# Nanobody substitutions against a bifunctional kinase

The target is bifunctional hydroxymethylpyrimidine kinase/phosphomethylpyrimidine kinase from Eubacteriales.

Target sequence, possibly a single domain: MVTPNLTEALILIGENLNNTNLNESNLVNIAKQVSNLGPSKVVITGIKIKDYIYNLSFDKNLDEAYFTSSPFNNISYSGTGDIFTSILTGMILNGHSLKNSVIKANNFISNVISYTSKFDTDRNDGVMFEMFLNELTN

Starting nanobody binder, numbered sequentially along the chain: EVQLVESGGGLVQPGGSLRLSCVGSGRSDRYEYMGWYRQAPGQEPEFLARIYPGDLTFYADSVKGRFTISRDLAKSTVYLQMDYLKPEDTAVYYCNAQERGQVPNAWGQGTQVTVSS

A model of the two together, with the target as the first chain:
Amino acid sequence: MVTPNLTEALILIGENLNNTNLNESNLVNIAKQVSNLGPSKVVITGIKIKDYIYNLSFDKNLDEAYFTSSPFNNISYSGTGDIFTSILTGMILNGHSLKNSVIKANNFISNVISYTSKFDTDRNDGVMFEMFLNELTN
Amino acid sequence: EVQLVESGGGLVQPGGSLRLSCVGSGRSDRYEYMGWYRQAPGQEPEFLARIYPGDLTFYADSVKGRFTISRDLAKSTVYLQMDYLKPEDTAVYYCNAQERGQVPNAWGQGTQVTVSS
């Protein structure tokens, strides 16, 4: 499984952002081309369209593509991309499908961001993050 | 629970146009996407179109250029504009939605579209 951002994915397949129209069909084709380089599971992260950030997952074995989204302002917290990737990897290793894994990982990150934003303070509190870890057991 | 209510189906002549609507319950931000399928008698359901937040859209090749999906974010409503309708477009049209954080899709009851002289 690989989890490149959009720029990294384009580099991997020999394309550049200026020549790419960001619609669903083109994005799915990018994920398929990345998957053709070897990995059966691809997640392209950080796809910004208007006020939203998308993650696109593609499972070559199922020929299945799935988008998850969050409002653009939700990615302003440092480290959420690394946490997303870690959750996703952990769920895949525990036998969950790619689609279910990205749904749960996206929901977890959204809940952590919503909870953290309520404190209006600069806290790197593992307690806030750890409060949501049990959501991953489903 | 998500509830989806379709409207706008009916009888139309070949070459005509029809606009379907689907209203989803609750706030618009509960949905990861909304979209449309159709099913003709004796056939498997066929995906037509879906729309994500930020107006990212996807269309089946069978309807590209003839059908347009759009949404009204304030009303949790998705539309399917169908132009240049053909007899083979005759089917029950279903609204479909994905609630954020939920695996199963929600489905409407369907609305009949008939394209006939």

All structures and binding effects here are computed predictions; none was measured in a laboratory.

## Round 1: Y52N

Q: Binder Y52, in CDR2, rests against target Y54 and F67. What happens with asparagine there?

A: Affinity is expected to fall, and the complex cannot be modelled reliably. A small amide probably cannot replace a ring's contact with two aromatic neighbours.

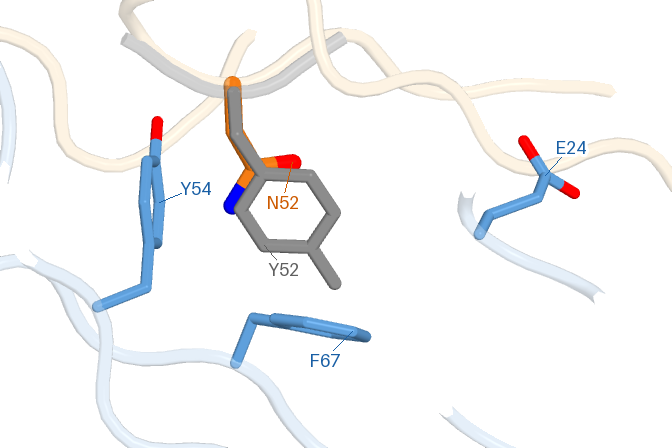
Y52N near target E24, Y54 and F67, with the old side chain gray, the new one orange and target residues blue. Dashes in these pictures mark polar contacts in a single prediction; only those that persist from model to model count as bonds in the text.

## Round 2: L56N

Q: Binder L56, in CDR2, lies against target N23, E24, I49, Y54 and F67. How does asparagine fare?

A: The predicted effect is negative, with no dependable binding geometry. Although similar in size, polar asparagine likely suits this largely hydrophobic patch poorly.

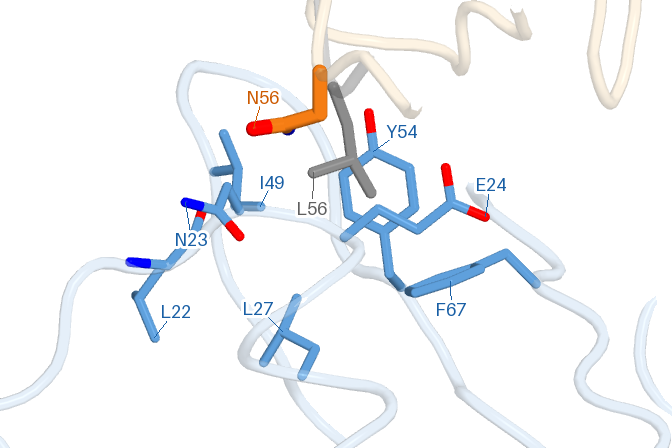
L56N, overlaid on the earlier pose, near target I49, Y54 and F67.

## Round 3: T57A + Q102R

Q: Binder T57 (CDR2) only grazes target E24, and binder Q102 (CDR3) grazes target I103. What do alanine and arginine change?

A: Predicted affinity is about the same, so the starting design remains the incumbent. Both contacts stay marginal, which probably explains the indifference.

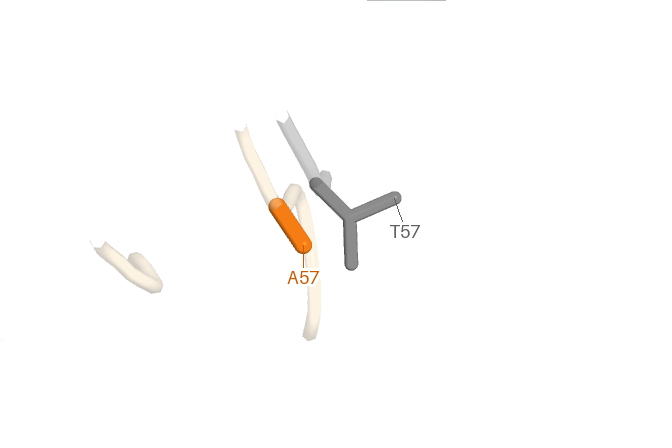
T57A, with no target residue close enough to draw.

## Round 4: E32L + Q98K

Q: Binder E32 (CDR1) touches target T68 and hydrogen-bonds to the side chain and backbone of target S69. Binder Q98 (CDR3) meets target Y66. What follows from leucine and lysine?

A: This is expected to be a weaker binder, and its placement is uncertain. Leucine cannot make those hydrogen bonds, and lysine may be repelled by target K99; either could be responsible.

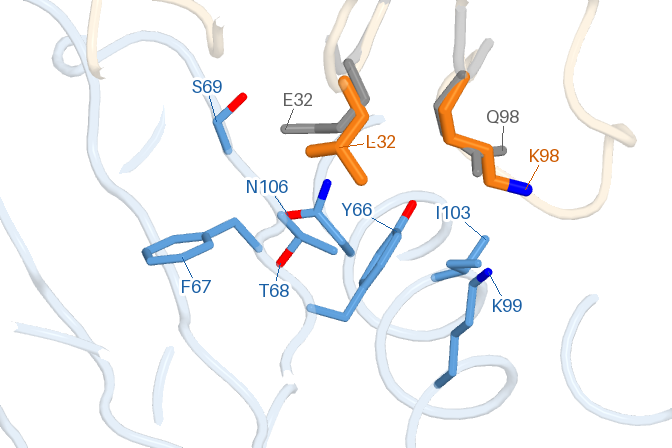
E32L + Q98K, overlaid on the earlier pose, near target Y66, S69 and K99.

## Round 5: G54H

Q: Binder G54, in CDR2, skims target I49, K50, Y52 and Y54. What does adding a histidine ring do?

A: It brings a predicted gain and becomes the incumbent. The ring lies against target K50 and Y52, plausibly covering surface that glycine left open.

Binder Y33 also gains contact and a hydrogen bond with target K99, and binder R50 bonds to the backbone of target A65. Binder Y52 loses target Y54, and binder D55 loses its salt bridge to target K50, so the benefit may reflect a wider resettling.

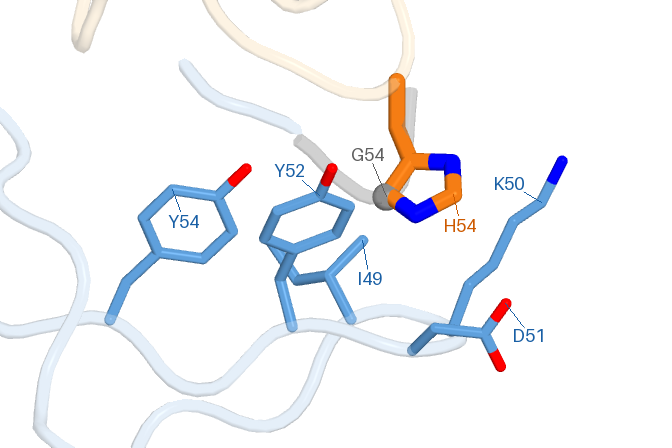
G54H near target I49, K50, Y52 and Y54.

## Round 6: Y33W

Q: Binder Y33, in CDR1, now contacts target Y66 and K99, hydrogen-bonding to the latter. How does tryptophan compare?

A: A large loss is predicted, with no trustworthy model of the complex. Tryptophan is bulkier and lacks the hydroxyl that probably accepts the lysine's hydrogen bond.

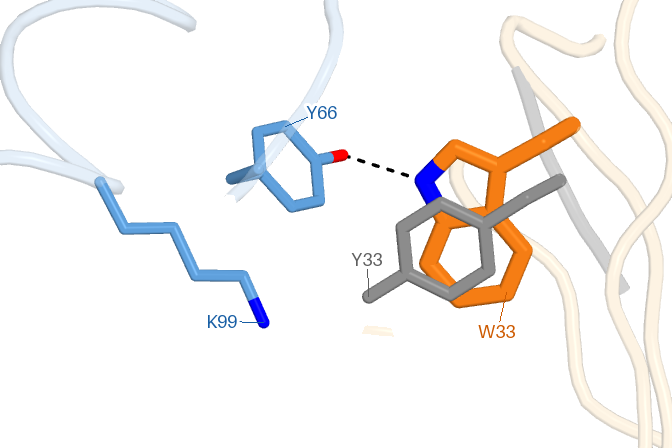
Y33W near target Y66 and K99.

## Round 7: Y33R

Q: What if arginine takes binder Y33's place against target Y66 and K99?

A: It is expected to reduce affinity sharply, leaving the binding mode unresolved. Arginine puts positive charge beside a lysine. Both replacements suggest that tyrosine's particular shape and hydroxyl matter.

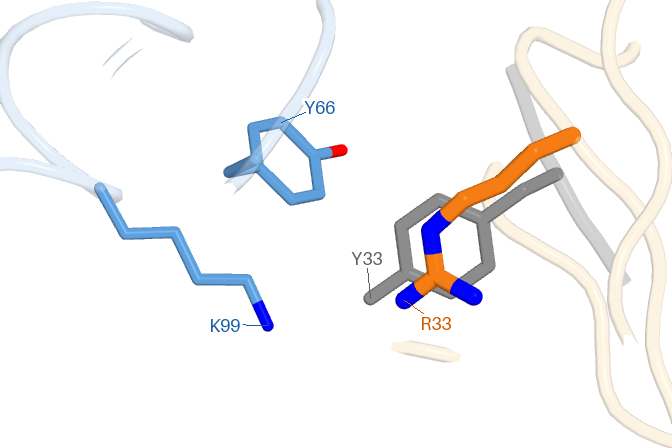
Y33R near target Y66 and K99.

## Round 8: Q98E

Q: In the incumbent, binder Q98 hydrogen-bonds to target K99 and leans on target I103. What does glutamate do?

A: The predicted effect is strongly negative, and no reliable pose emerges. A salt bridge to the lysine might seem attractive, but partly burying a charge beside isoleucine may cost more than it returns.

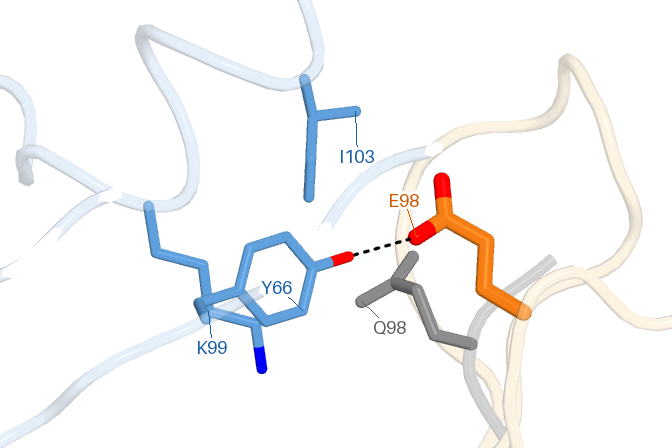
Q98E near target Y66, K99 and I103.

## Round 9: G101E

Q: Binder G101, in CDR3, makes faint contact with target I103 and N107. How is glutamate received?

A: The variant is expected to be a much weaker binder, with its position in doubt. A side chain may crowd the target helix, or the loop may need glycine's backbone freedom.

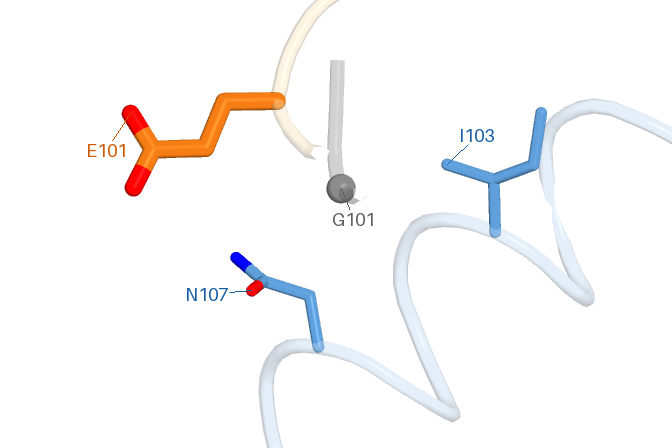
G101E, overlaid on the earlier pose, near target I103 and N107.

## Round 10: P53M

Q: Binder P53, in CDR2, sits against target Y52, and its backbone hydrogen-bonds to target Y54. What comes of methionine?

A: The substitution is expected to enhance affinity and joins H54 in the new incumbent. The contacts do not explain why: methionine only brushes target Y52, the backbone bond disappears, and binder Y33 loses its hydrogen bond to target K99. Removing proline's constraint may let the loop relax.

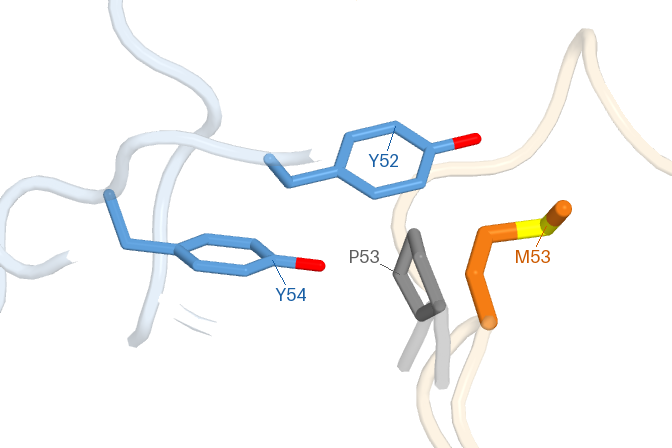
P53M near target Y52 and Y54.

## Round 11: Q98L

Q: Binder Q98 still bonds to target K99 and touches target I103. How does leucine fare?

A: Predicted affinity drops steeply, and the docking is uncertain. Leucine could suit the isoleucine but cannot bond to the lysine. Taken with glutamate's result, this suggests the site prefers a neutral, polar side chain.

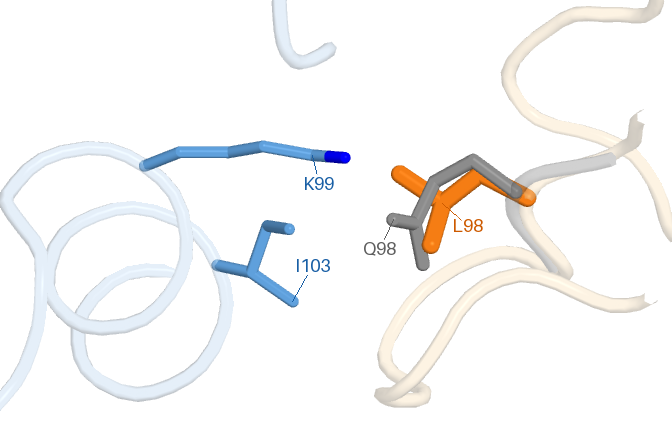
Q98L near target K99 and I103.

## Round 12: Y52I + F58M

Q: Binder Y52 now touches target F67 and hydrogen-bonds to its backbone, while binder F58 (CDR2) contacts target E24. What happens with isoleucine and methionine?

A: The pair gives a large predicted loss and no convincing complex. Isoleucine lacks tyrosine's ring and hydroxyl, a plausible cause, though methionine's share cannot be separated.

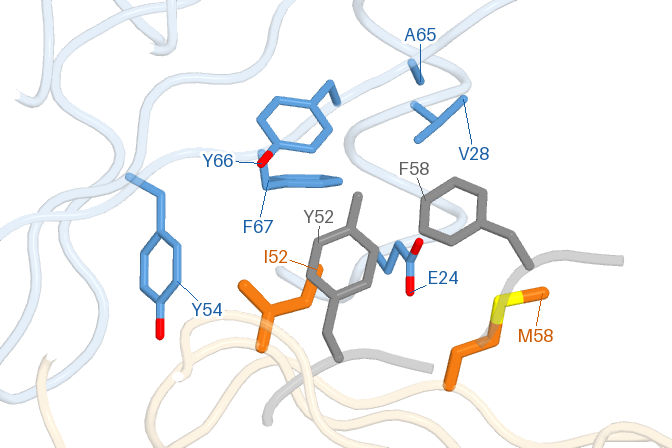
Y52I + F58M near target E24, V28 and F67.

## Round 13: Y52K

Q: What does lysine alone do in place of binder Y52, which lies against target F67 and bonds to its backbone?

A: It is expected to reduce affinity greatly, and the model settles on no clear arrangement. Lysine can donate hydrogen bonds, but its flexible, charged chain is probably a poor stand-in for a flat ring.

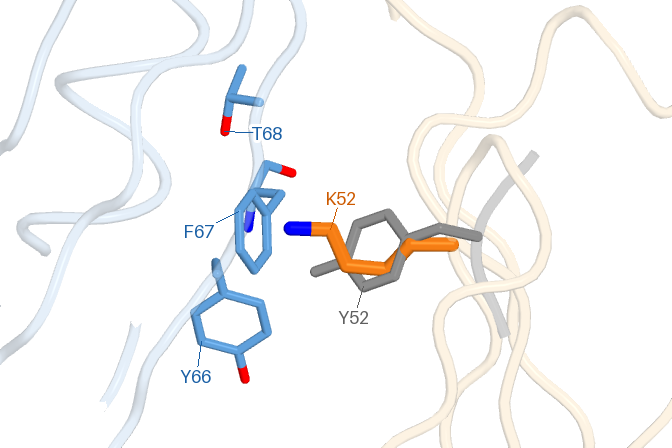
Y52K, overlaid on the earlier pose, near target Y66, F67 and T68.

## Round 14: E32H + M53K

Q: Binder E32 contacts target T68 and bonds to target S69, while binder M53 brushes target Y52. How do histidine and lysine compare?

A: A much weaker binder is predicted, without a credible pose. As in round 4, losing glutamate's hydrogen bonds is a possible cause, but the new lysine may also contribute.

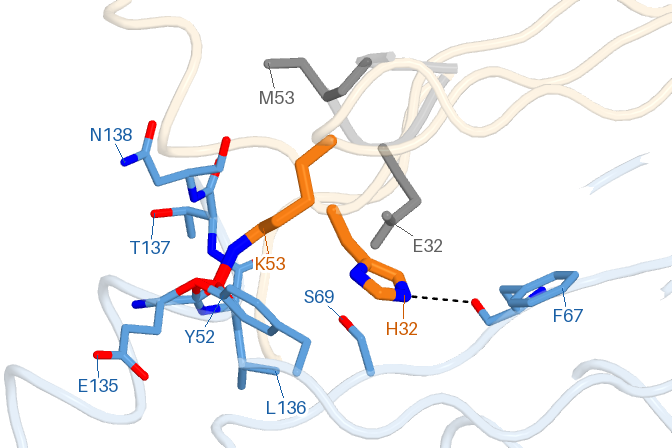
E32H + M53K near target Y52, F67 and S69.

## Round 15: H54A + T57K

Q: Binder H54 rests on target K50 and Y52, and binder T57 grazes target E24. What follows from alanine and lysine?

A: The predicted effect is positive, and both enter the incumbent. Binder A54 nestles against target I49, Y52 and Y54, with backbone hydrogen bonds to target K50 and Y54. The backbone of binder K57 bonds to target E24. Binder L56 gains contact with target I49, while binder R50 loses its bond to target A65.

Alanine may let the loop sit closer while offering more surface than glycine, but neither substitution can be credited alone.

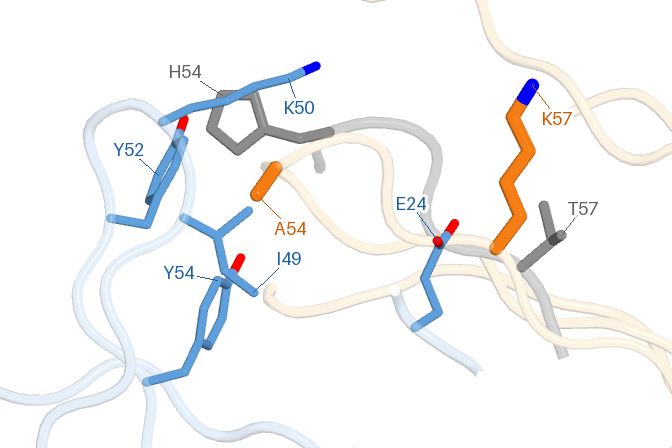
H54A + T57K near target E24, I49, K50, Y52 and Y54.

## Round 16: Y52D + L56F

Q: Binder Y52 touches and bonds to target F67, and binder L56 contacts target E24, I49 and F67. What do aspartate and phenylalanine do?

A: Affinity is expected to fall markedly, with no secure placement. Aspartate trades a ring for a charge, and phenylalanine may overfill leucine's space; either might suffice.

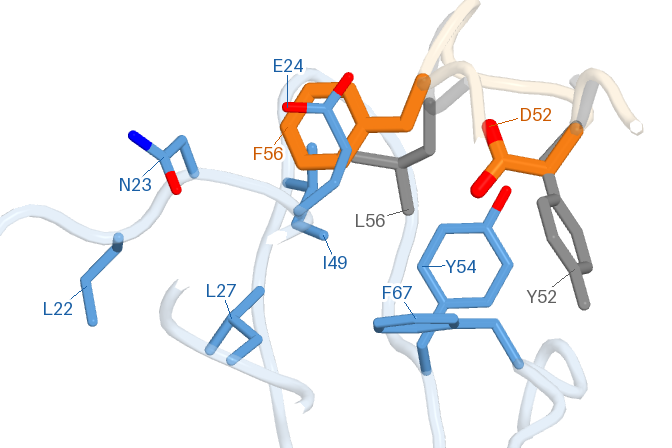
Y52D + L56F, overlaid on the earlier pose, near target I49, Y54 and F67.

## Round 17: R50Y + Y52L

Q: Binder R50, in CDR2, lies along target Y66, and binder Y52 touches and bonds to target F67. What if they become tyrosine and leucine?

A: The predicted loss is large and the geometry doubtful. A tyrosine at binder position 50 apparently cannot compensate for the one removed at 52, and may itself fit badly.

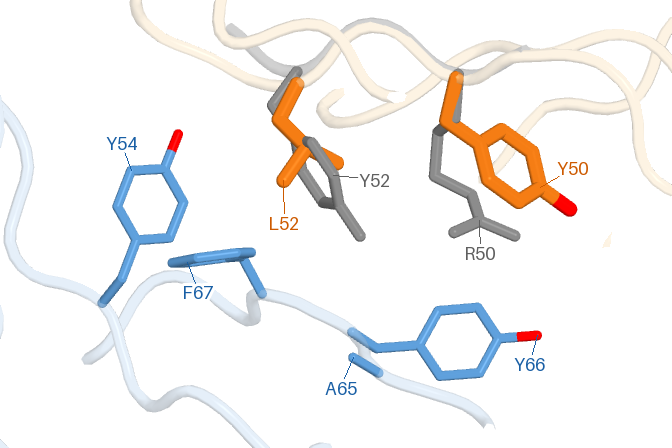
R50Y + Y52L, overlaid on the earlier pose, near target Y66 and F67.

## Round 18: F58P + V103I

Q: Binder F58 contacts target E24, V28 and F67, and binder V103 (CDR3) contacts target N100 and K104. How do proline and isoleucine fare?

A: This is expected to be a stronger binder, and both substitutions are kept. Binder P58 retains only target E24. Binder I103 keeps valine's partners and adds target I103, which binder Q98 also gains. The extra carbon may fill space along the helix, and proline may stiffen the backbone, but their effects are not isolated.

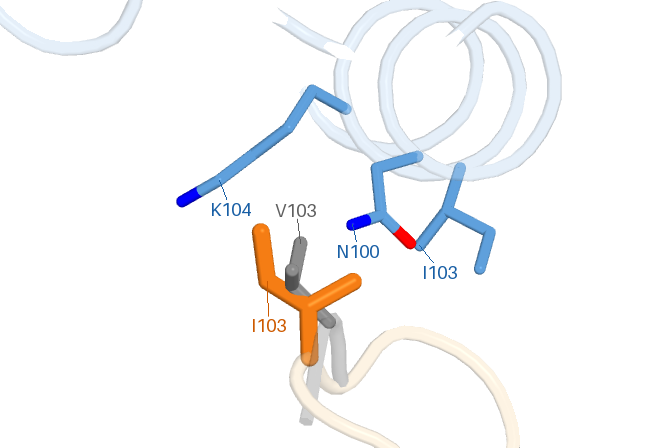
V103I near target N100, I103 and K104.

## What this target wants from a binder

The best design overall carries P53M + G54A + T57K + F58P + V103I. It is expected to be a much stronger binder than the start, and its interface is modelled with confidence.

Final sequence: EVQLVESGGGLVQPGGSLRLSCVGSGRSDRYEYMGWYRQAPGQEPEFLARIYMADLKPYADSVKGRFTISRDLAKSTVYLQMDYLKPEDTAVYYCNAQERGQIPNAWGQGTQVTVSS

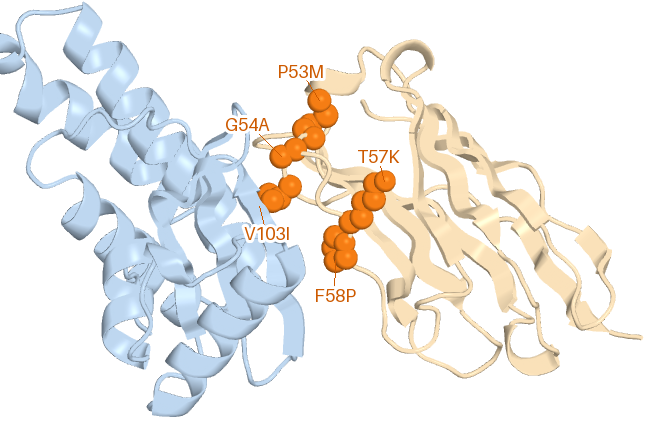
The final complex, with the target pale blue, the binder pale orange and side chains that differ from the start as orange spheres.

Along the target's strands, the predictions favor tyrosine at binder position 52, offering both a ring and a hydrogen bond to target F67, and leucine at 56 against target I49 and F67. They favor a small alanine at binder 54 among target I49, Y52 and Y54, and methionine over proline at 53. Binder E32 bonds to target S69 and binder R50 meets target Y66, although both were only replaced in pairs.

Around the helix bearing target K99, the predictions favor neutral hydrogen-bonding partners for that lysine, binder Y33 and Q98. They also favor glycine at binder 101, whose backbone bonds to target N107 in the final model, and a branched hydrophobic residue at binder 103. The support for binder A54, K57, P58 and I103 comes from paired substitutions.

The predictions argue against removing the tyrosine at binder 33 or 52, placing a small polar residue at 56, putting a charge or leucine at 98, and adding glutamate at 101. Complementary charge alone is not expected to ensure a good fit.